# Interface review of a minibinder for an Actinomycetes UspA domain-containing protein

Target, a UspA domain-containing protein from Actinomycetes: MTVLIGYVPTPVGEAALEAGLVEAAAHGDDAVILNSPRRGSTVDANLVGPEAEARLVAAAAERGVTASVDHAEHGADIVDAFSTAIERTGARLVVIGLRRRSPVGKLVMGSDAQRLLLELDAPVLAVKPAR

Starting binder: QLLKDKEPFVLYKFVYKEPAKEDETVKESFTFAGKTYNFSYKVKKGVSKTTGILAIDDNGNAEFVQLN

Predicted starting complex, target first:
């Protein structure tokens, strides 16, 4: 089976990567790492190049997980990008990151994370970075 | 706002996609970070999709909410 991991090179994306690789290793799954920069983000800052792709594949291999890196089309609707990847891979689980935004301890979920949780036709694991 | 005053560390949305032959309670488990969380949800006869969210806070306390 396949775990689909939403990734950008930020603390939020790294949290999704770790949780997704742990989940894949636990079930003997492979991983597809979807590089999906947010709209309005600096494109170069959030794109995964060949050196970073090698790092991600190596990090998965250290856990015994076969991984590949895929790229969402820049400017694409995020739910459409993930849905297309789910159809292509047959992913049993989508893993995404959550931002820590509230000083009062409530989760403040961005519109992209909320849409992915509510609109994707697949199970979703959403995790926050460690404090 | 998925939970009242809790600060969830992890949210797990599940999707069940089988039409139930009868109304029943389904028991599931989810394992995360070495800890297993048990929850249950009701499926209705003729309903083809049931969804819900398991929210887990930094202390490992969990709350489950069925969405439909």

All structures and binding outcomes described here were computed, and none was measured.

## The binder's first strand and its flanking loops

The first variant put tryptophan in place of the binder's Leu11 and tyrosine in place of Lys17. Leu11, on the first strand, lay against the target's Leu98 and paired backbones with Ala126, while Lys17, in a loop, held the target's Asp121 by a salt bridge and a hydrogen bond to its backbone. In a word, the prediction was worse, and by a wide margin. No reliable bound arrangement emerged, so neither replacement could be singled out.

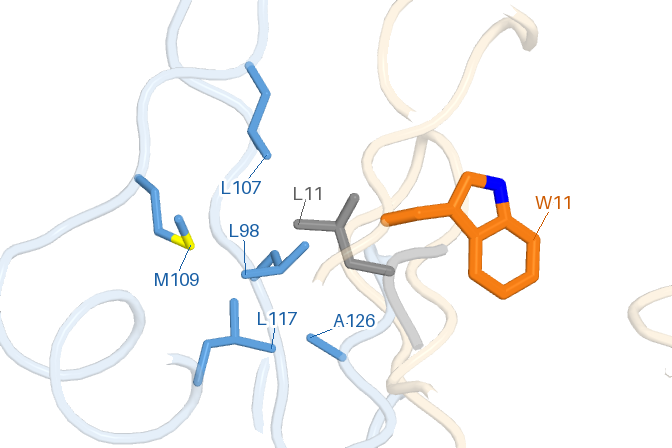
Tryptophan (orange) in place of Leu11 (gray), overlaid on the earlier pose, with target residues Leu98, Met109, Leu117 and Ala126 in blue. Throughout, dashed lines are the polar contacts of just the one model drawn; the text goes by what most predictions agree on, which may be fewer bonds.

Isoleucine in place of the binder's Leu11 changed the branching of the side chain facing target Leu98. Given this replacement, the binder was predicted to bind much as the starting design did. Ile11 kept leucine's contacts and also reached the target's Leu117, which suggested that either aliphatic shape suited this hydrophobic patch. Leucine stayed.

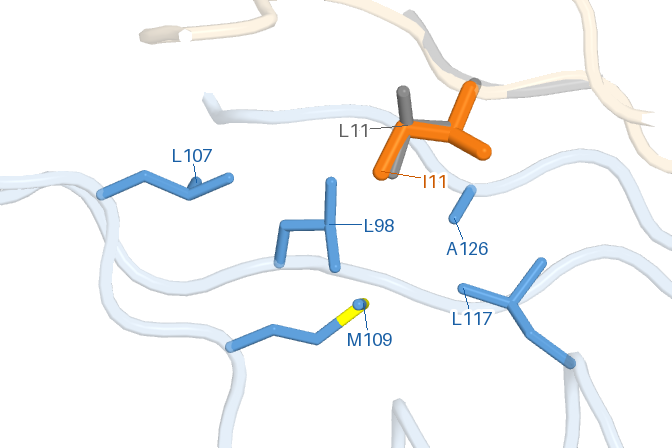
Isoleucine in place of Leu11, beside the target's Leu98, Leu117 and Ala126.

Aspartate in place of Leu11 brought a negative charge to the same binder position. The starting design was expected to remain by far the better binder. The variant could not be placed on the target with confidence, plausibly because a carboxylate is costly to bury among nonpolar side chains.

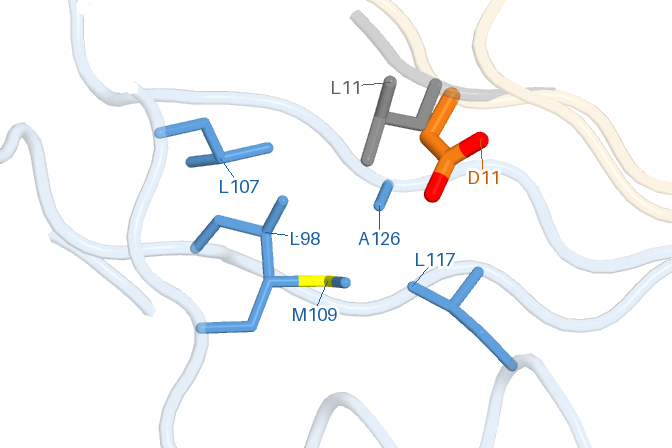
Aspartate in place of Leu11, with the target's Leu98, Met109 and Leu117.

Next came glutamate in place of the binder's Lys13. This strand residue rested on the target's Leu117 and Val124, paired backbones with Val124, and hydrogen-bonded to the backbone of Leu117, Leu120 and Ala122. The computed verdict, in short, was far worse, and no dependable complex was found. Backbone carbonyls at the end of a helix welcome a positive hydrogen-bond donor, so glutamate probably offered the opposite of what this site preferred.

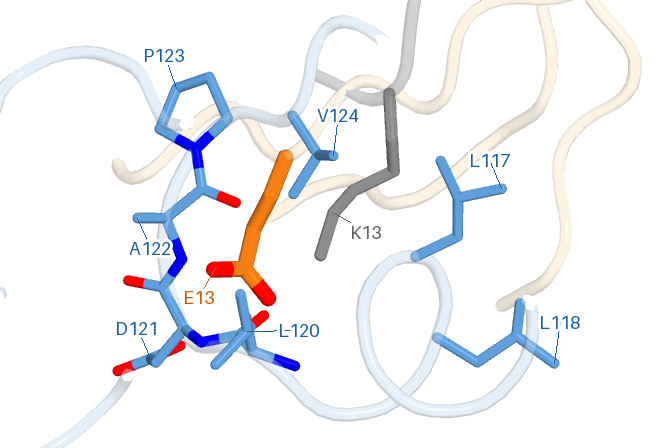
Glutamate in place of Lys13, overlaid on the earlier pose, with the target's Leu117, Leu120, Ala122 and Val124.

Glutamate was also tried in place of the binder's Phe9, a strand residue that leaned on the target's Lys128 and paired with its backbone. With this replacement, the binder was predicted to bind far better, and it became the best design so far. Glu9 kept the pairing and formed salt bridges with the target's Arg100 and Arg131, although binder Lys13 lost its hydrogen bond to target Ala122. The gain may have come from matching this basic patch, from removing an ill-suited aromatic ring, or from both.

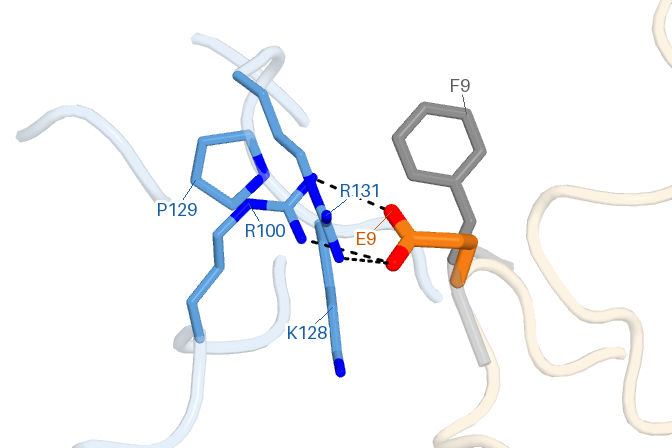
Glutamate in place of Phe9, among the target's Arg100, Lys128 and Arg131.

With Glu9 carried forward, glutamine went in place of the binder's Pro8, a loop residue whose backbone hydrogen-bonded to target Lys128. The best design so far was expected to stay the better binder. Gln8 made the same bond, so the contacts did not explain the loss, though proline's rigidity may have helped shape the entry to the strand.

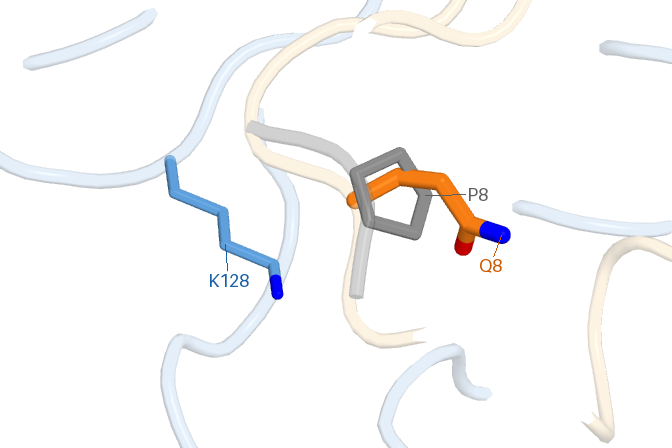
Glutamine in place of Pro8, next to the target's Lys128.

## The target's hydrophobic patch and charged loops

One variant combined phenylalanine in place of the binder's Leu11 with isoleucine in place of Leu67. Leu11 now touched the target's Leu98, Met109 and Leu117, whereas Leu67, near the binder's C terminus, only grazed target Leu118. The predicted effect came down to one word: neutral. Both new residues kept those contacts, and binder Lys13 gained a hydrogen bond to the backbone of target Leu118. The patch appeared to have room for a ring, but neither replacement was kept.

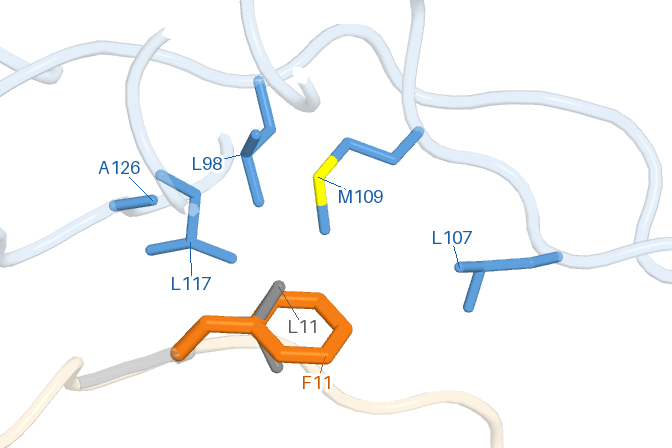
Phenylalanine in place of Leu11, with the target's Leu98, Leu107, Met109 and Leu117.

Isoleucine in place of the binder's Glu9 removed the charge that paired with the target's Arg100 and Arg131. So altered, the binder was predicted to bind about as well as before. Ile9 retained only the backbone pairing with target Lys128. The salt bridges thus seemed dispensable, and the earlier gain may have owed more to losing phenylalanine than to adding a charge. Glu9 remained.

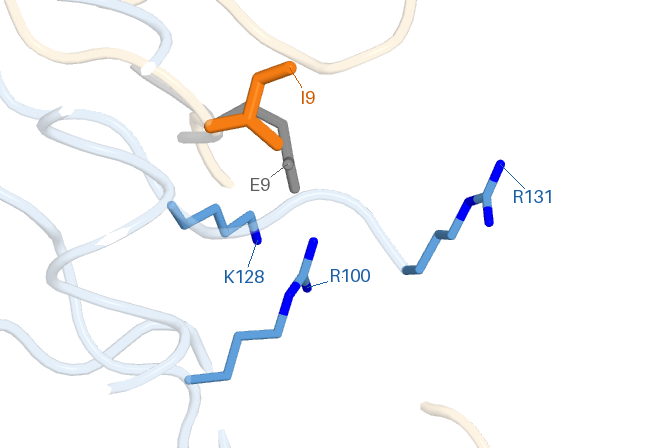
Isoleucine in place of Glu9, with the target's Arg100, Lys128 and Arg131.

Aspartate in place of Lys49 reversed the charge of a binder loop residue that formed a salt bridge with target Asp121. In the prediction, this variant roughly matched the best design so far and did not displace it. Asp49 found no lasting partner, binder Val15 left target Pro123, and binder Lys17 lost its hydrogen bond to the backbone of target Asp121. These contacts apparently contributed little.

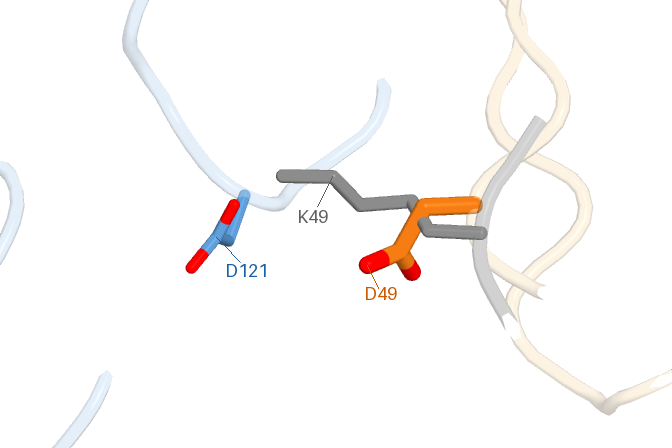
Aspartate in place of Lys49, shown with the target's Asp121.

Phenylalanine in place of the binder's Leu11 was then tried alone, opposite the target's Leu98, Met109 and Leu117. Neutral was the word for the computed result. The ring touched the same residues and preserved the backbone pairing with target Ala126, so its extra bulk seemed to add nothing. Leucine was retained.

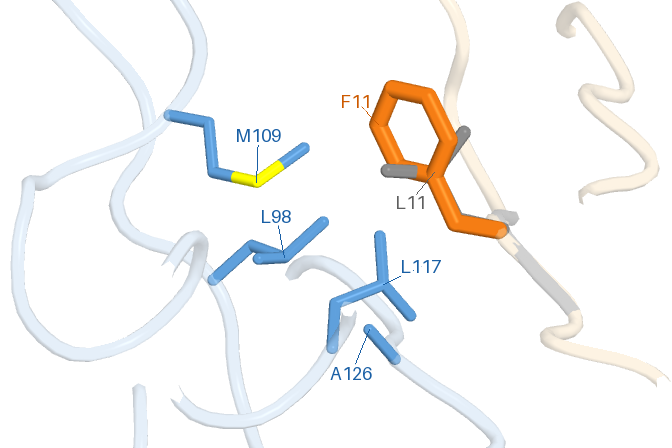
Phenylalanine in place of Leu11, beside the target's Leu98, Met109, Leu117 and Ala126.

The next variant paired phenylalanine in place of the binder's Leu11 with tyrosine in place of Glu9, the partner of target Arg100 and Arg131. Given both, the binder was predicted to bind worse. Tyr9 lost the salt bridges and lay on target Lys128, as Phe9 had, while Phe11 traded the target's Met109 for Leu107. Since Phe11 alone had been neutral, tyrosine was the likelier cause, again suggesting that an aromatic ring was unwelcome at position 9.

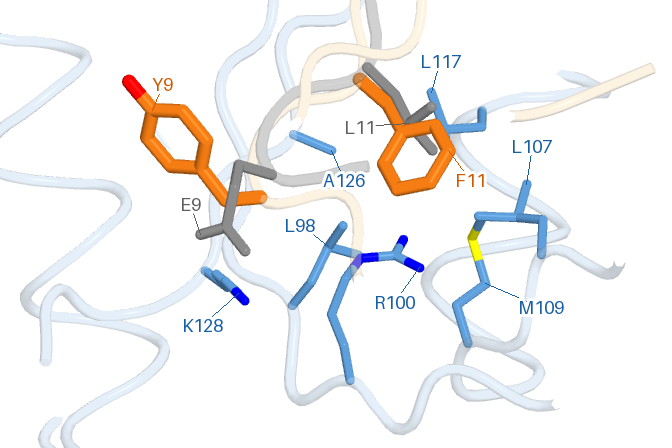
Tyrosine in place of Glu9 and phenylalanine in place of Leu11, with the target's Leu98, Arg100, Leu107 and Lys128.

Tyrosine in place of the binder's Lys17 altered a residue that met target Asp121 through packing, a salt bridge and a hydrogen bond to its backbone. The variant was expected to be about level with the best design so far, and was not adopted. Tyr17 kept only the hydrogen bond, implying that this salt bridge could be spared when the rest of the binder was unchanged.

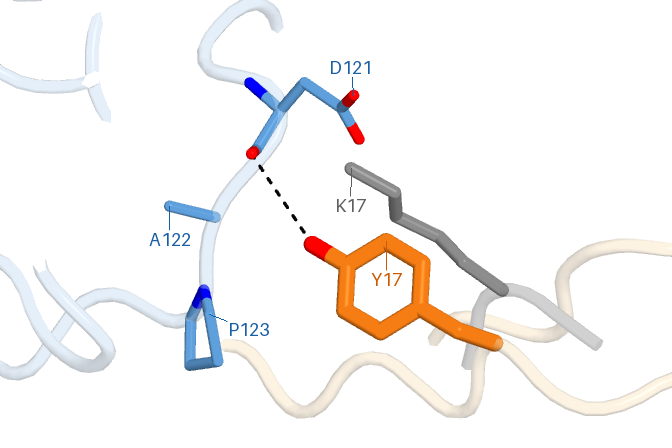
Tyrosine in place of Lys17, near the target's Asp121, Ala122 and Pro123.

Tryptophan in place of the binder's Leu11 set a still larger side chain opposite the target's Leu98, Met109 and Leu117. Put briefly, predicted binding was about the same, and leucine stayed. Trp11 exchanged target Leu98 for Val108 and kept the other contacts. Both replacements from the first variant had now been tolerated separately, so their earlier failure may have reflected the combination or the presence of Phe9.

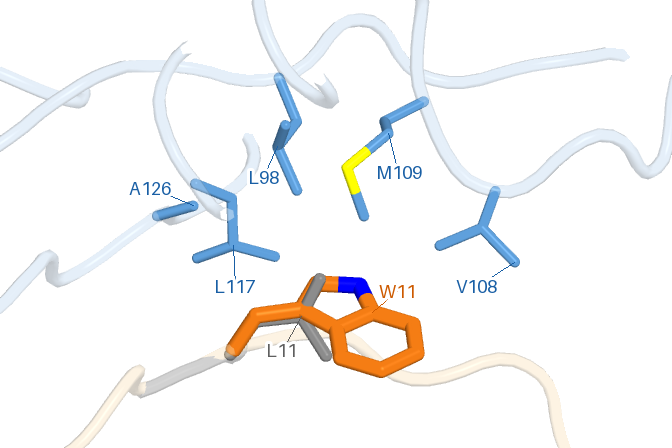
Tryptophan in place of Leu11, with the target's Leu98, Val108, Met109 and Leu117.

## The binder's N terminus and the target's helix end

Aspartate in place of the binder's Glu7 came together with isoleucine in place of Leu11. Glu7, in a loop, rested on target Arg101 and formed salt bridges with it and Lys128, while Leu11 occupied the hydrophobic patch. With this pair, the binder was predicted to bind better, and both replacements entered the best design so far.

Asp7 still touched the target's Arg101 but kept a salt bridge only to Lys128. Ile11 held the target's Leu98 and Leu117 while releasing Met109. The binder's Leu2 newly settled against target Met109 and Gln114, hydrogen-bonding to the latter through its own backbone. That added contact may explain the gain, but neither replacement could take sole credit: Ile11 had been neutral in the starting design, and Asp7 had not been tried alone.

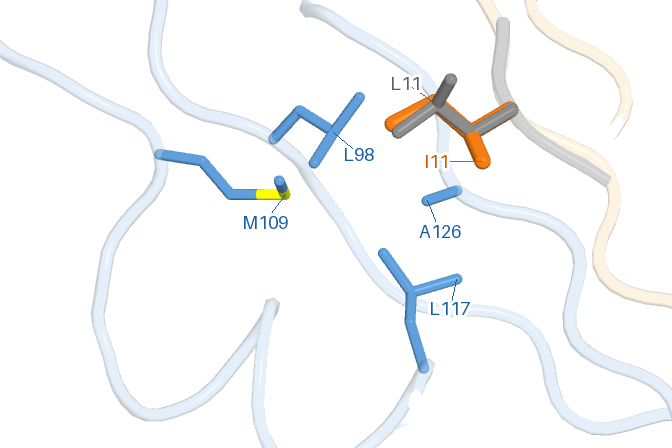
Isoleucine in place of Leu11, with the target's Leu98, Met109, Leu117 and Ala126.

Leucine then went in place of the binder's Lys13, which lay on the target's Leu117 and Val124 and hydrogen-bonded to the backbone of Leu117 and Leu120. The best design so far was predicted to remain much the stronger binder. Leu13 preserved the packing and strand pairing but lost the side-chain hydrogen bonds, and binder Leu2 lost contacts with the target's Met109, Gln114 and Leu117. Together with the glutamate result, this suggested that lysine's amino group mattered as a cap for the target helix.

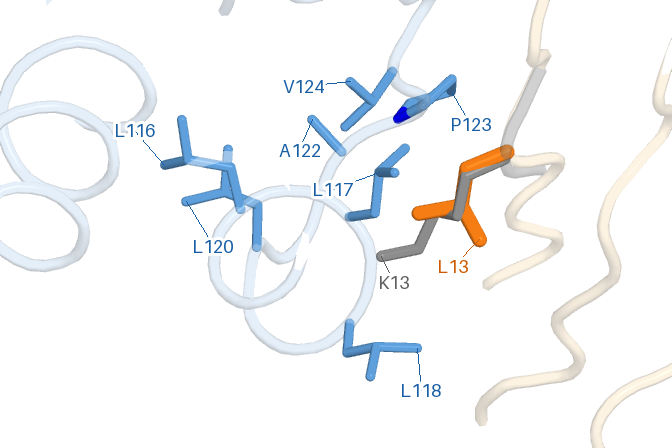
Leucine in place of Lys13, among the target's Leu117, Leu120, Ala122 and Val124.

Another variant put tryptophan in place of the binder's Val15, a strand residue touching target Ala122, and tyrosine in place of Lys17, the salt-bridge partner of target Asp121. The prediction, summed up, was far worse. Trp15 covered the target's Asp121 and Ala122, but Tyr17 made no stable contact. Binder Leu2 lost much of its hold, although binder Lys6 and Lys13 gained hydrogen bonds to target Arg101 and Ala122, respectively. The bulky rings may have shifted the binder, but their shares of the loss were unresolved.

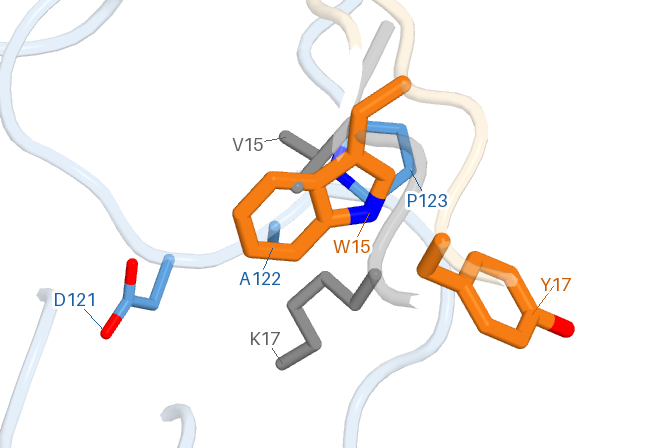
Tryptophan in place of Val15 and tyrosine in place of Lys17, with the target's Asp121, Ala122 and Pro123.

Methionine in place of the binder's Leu2 changed the loop residue nestled against the target's Met109, Gln114, Leu117 and Leu118. Given methionine, the binder was expected to bind worse. Met2 had no persistent contact and binder Asp7 came away from target Arg101, though binder Val15 regained target Pro123. Leucine's branched shape probably anchored the N terminus better than the more flexible methionine.

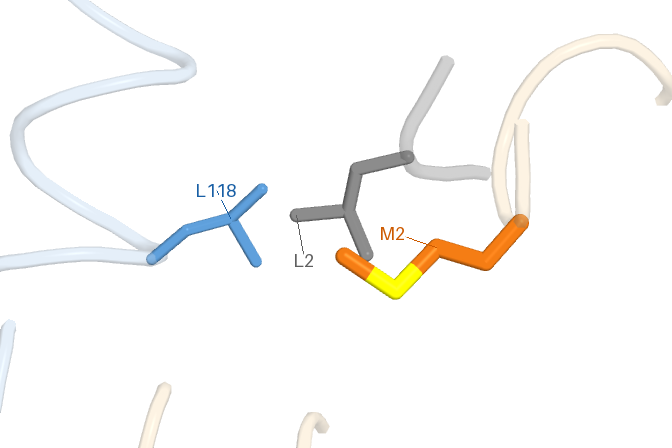
Methionine in place of Leu2, with the earlier binder overlaid on the new pose and the target's Leu118 drawn.

## The interface as a whole

The best design overall carried Asp7, Glu9 and Ile11. It was predicted to bind far better than the starting design, with a confidently modelled interface.

Final binder: QLLKDKDPEVIYKFVYKEPAKEDETVKESFTFAGKTYNFSYKVKKGVSKTTGILAIDDNGNAEFVQLN

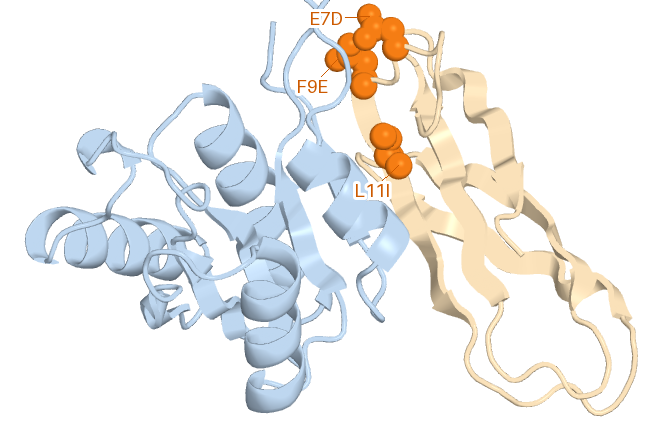
The final complex, with the target in pale blue, the binder in pale orange and the side chains that differ from the start as orange spheres.

The predictions favored a binder strand whose positions 9, 11 and 13 paired with the backbone of the target's Lys128, Ala126 and Val124. Position 13 called for lysine, apparently to cap the target helix. Position 9 accepted glutamate or isoleucine. Position 11 accepted hydrophobic side chains of varied size, with the best result coming from isoleucine alongside Asp7. Ahead of the strand, the predictions preferred proline at position 8 and leucine at position 2. The binder's Val10, Tyr12, Phe30 and Phe32 covered the target's Pro123, Leu125 and Val127, but were never varied.

The salt bridges from binder positions 9, 17 and 49 could each be given up with little predicted cost. What the predictions argued against was glutamate or leucine at position 13, aspartate at 11, an aromatic ring at 9, and tyrosine at 17 combined with tryptophan at 11 or 15.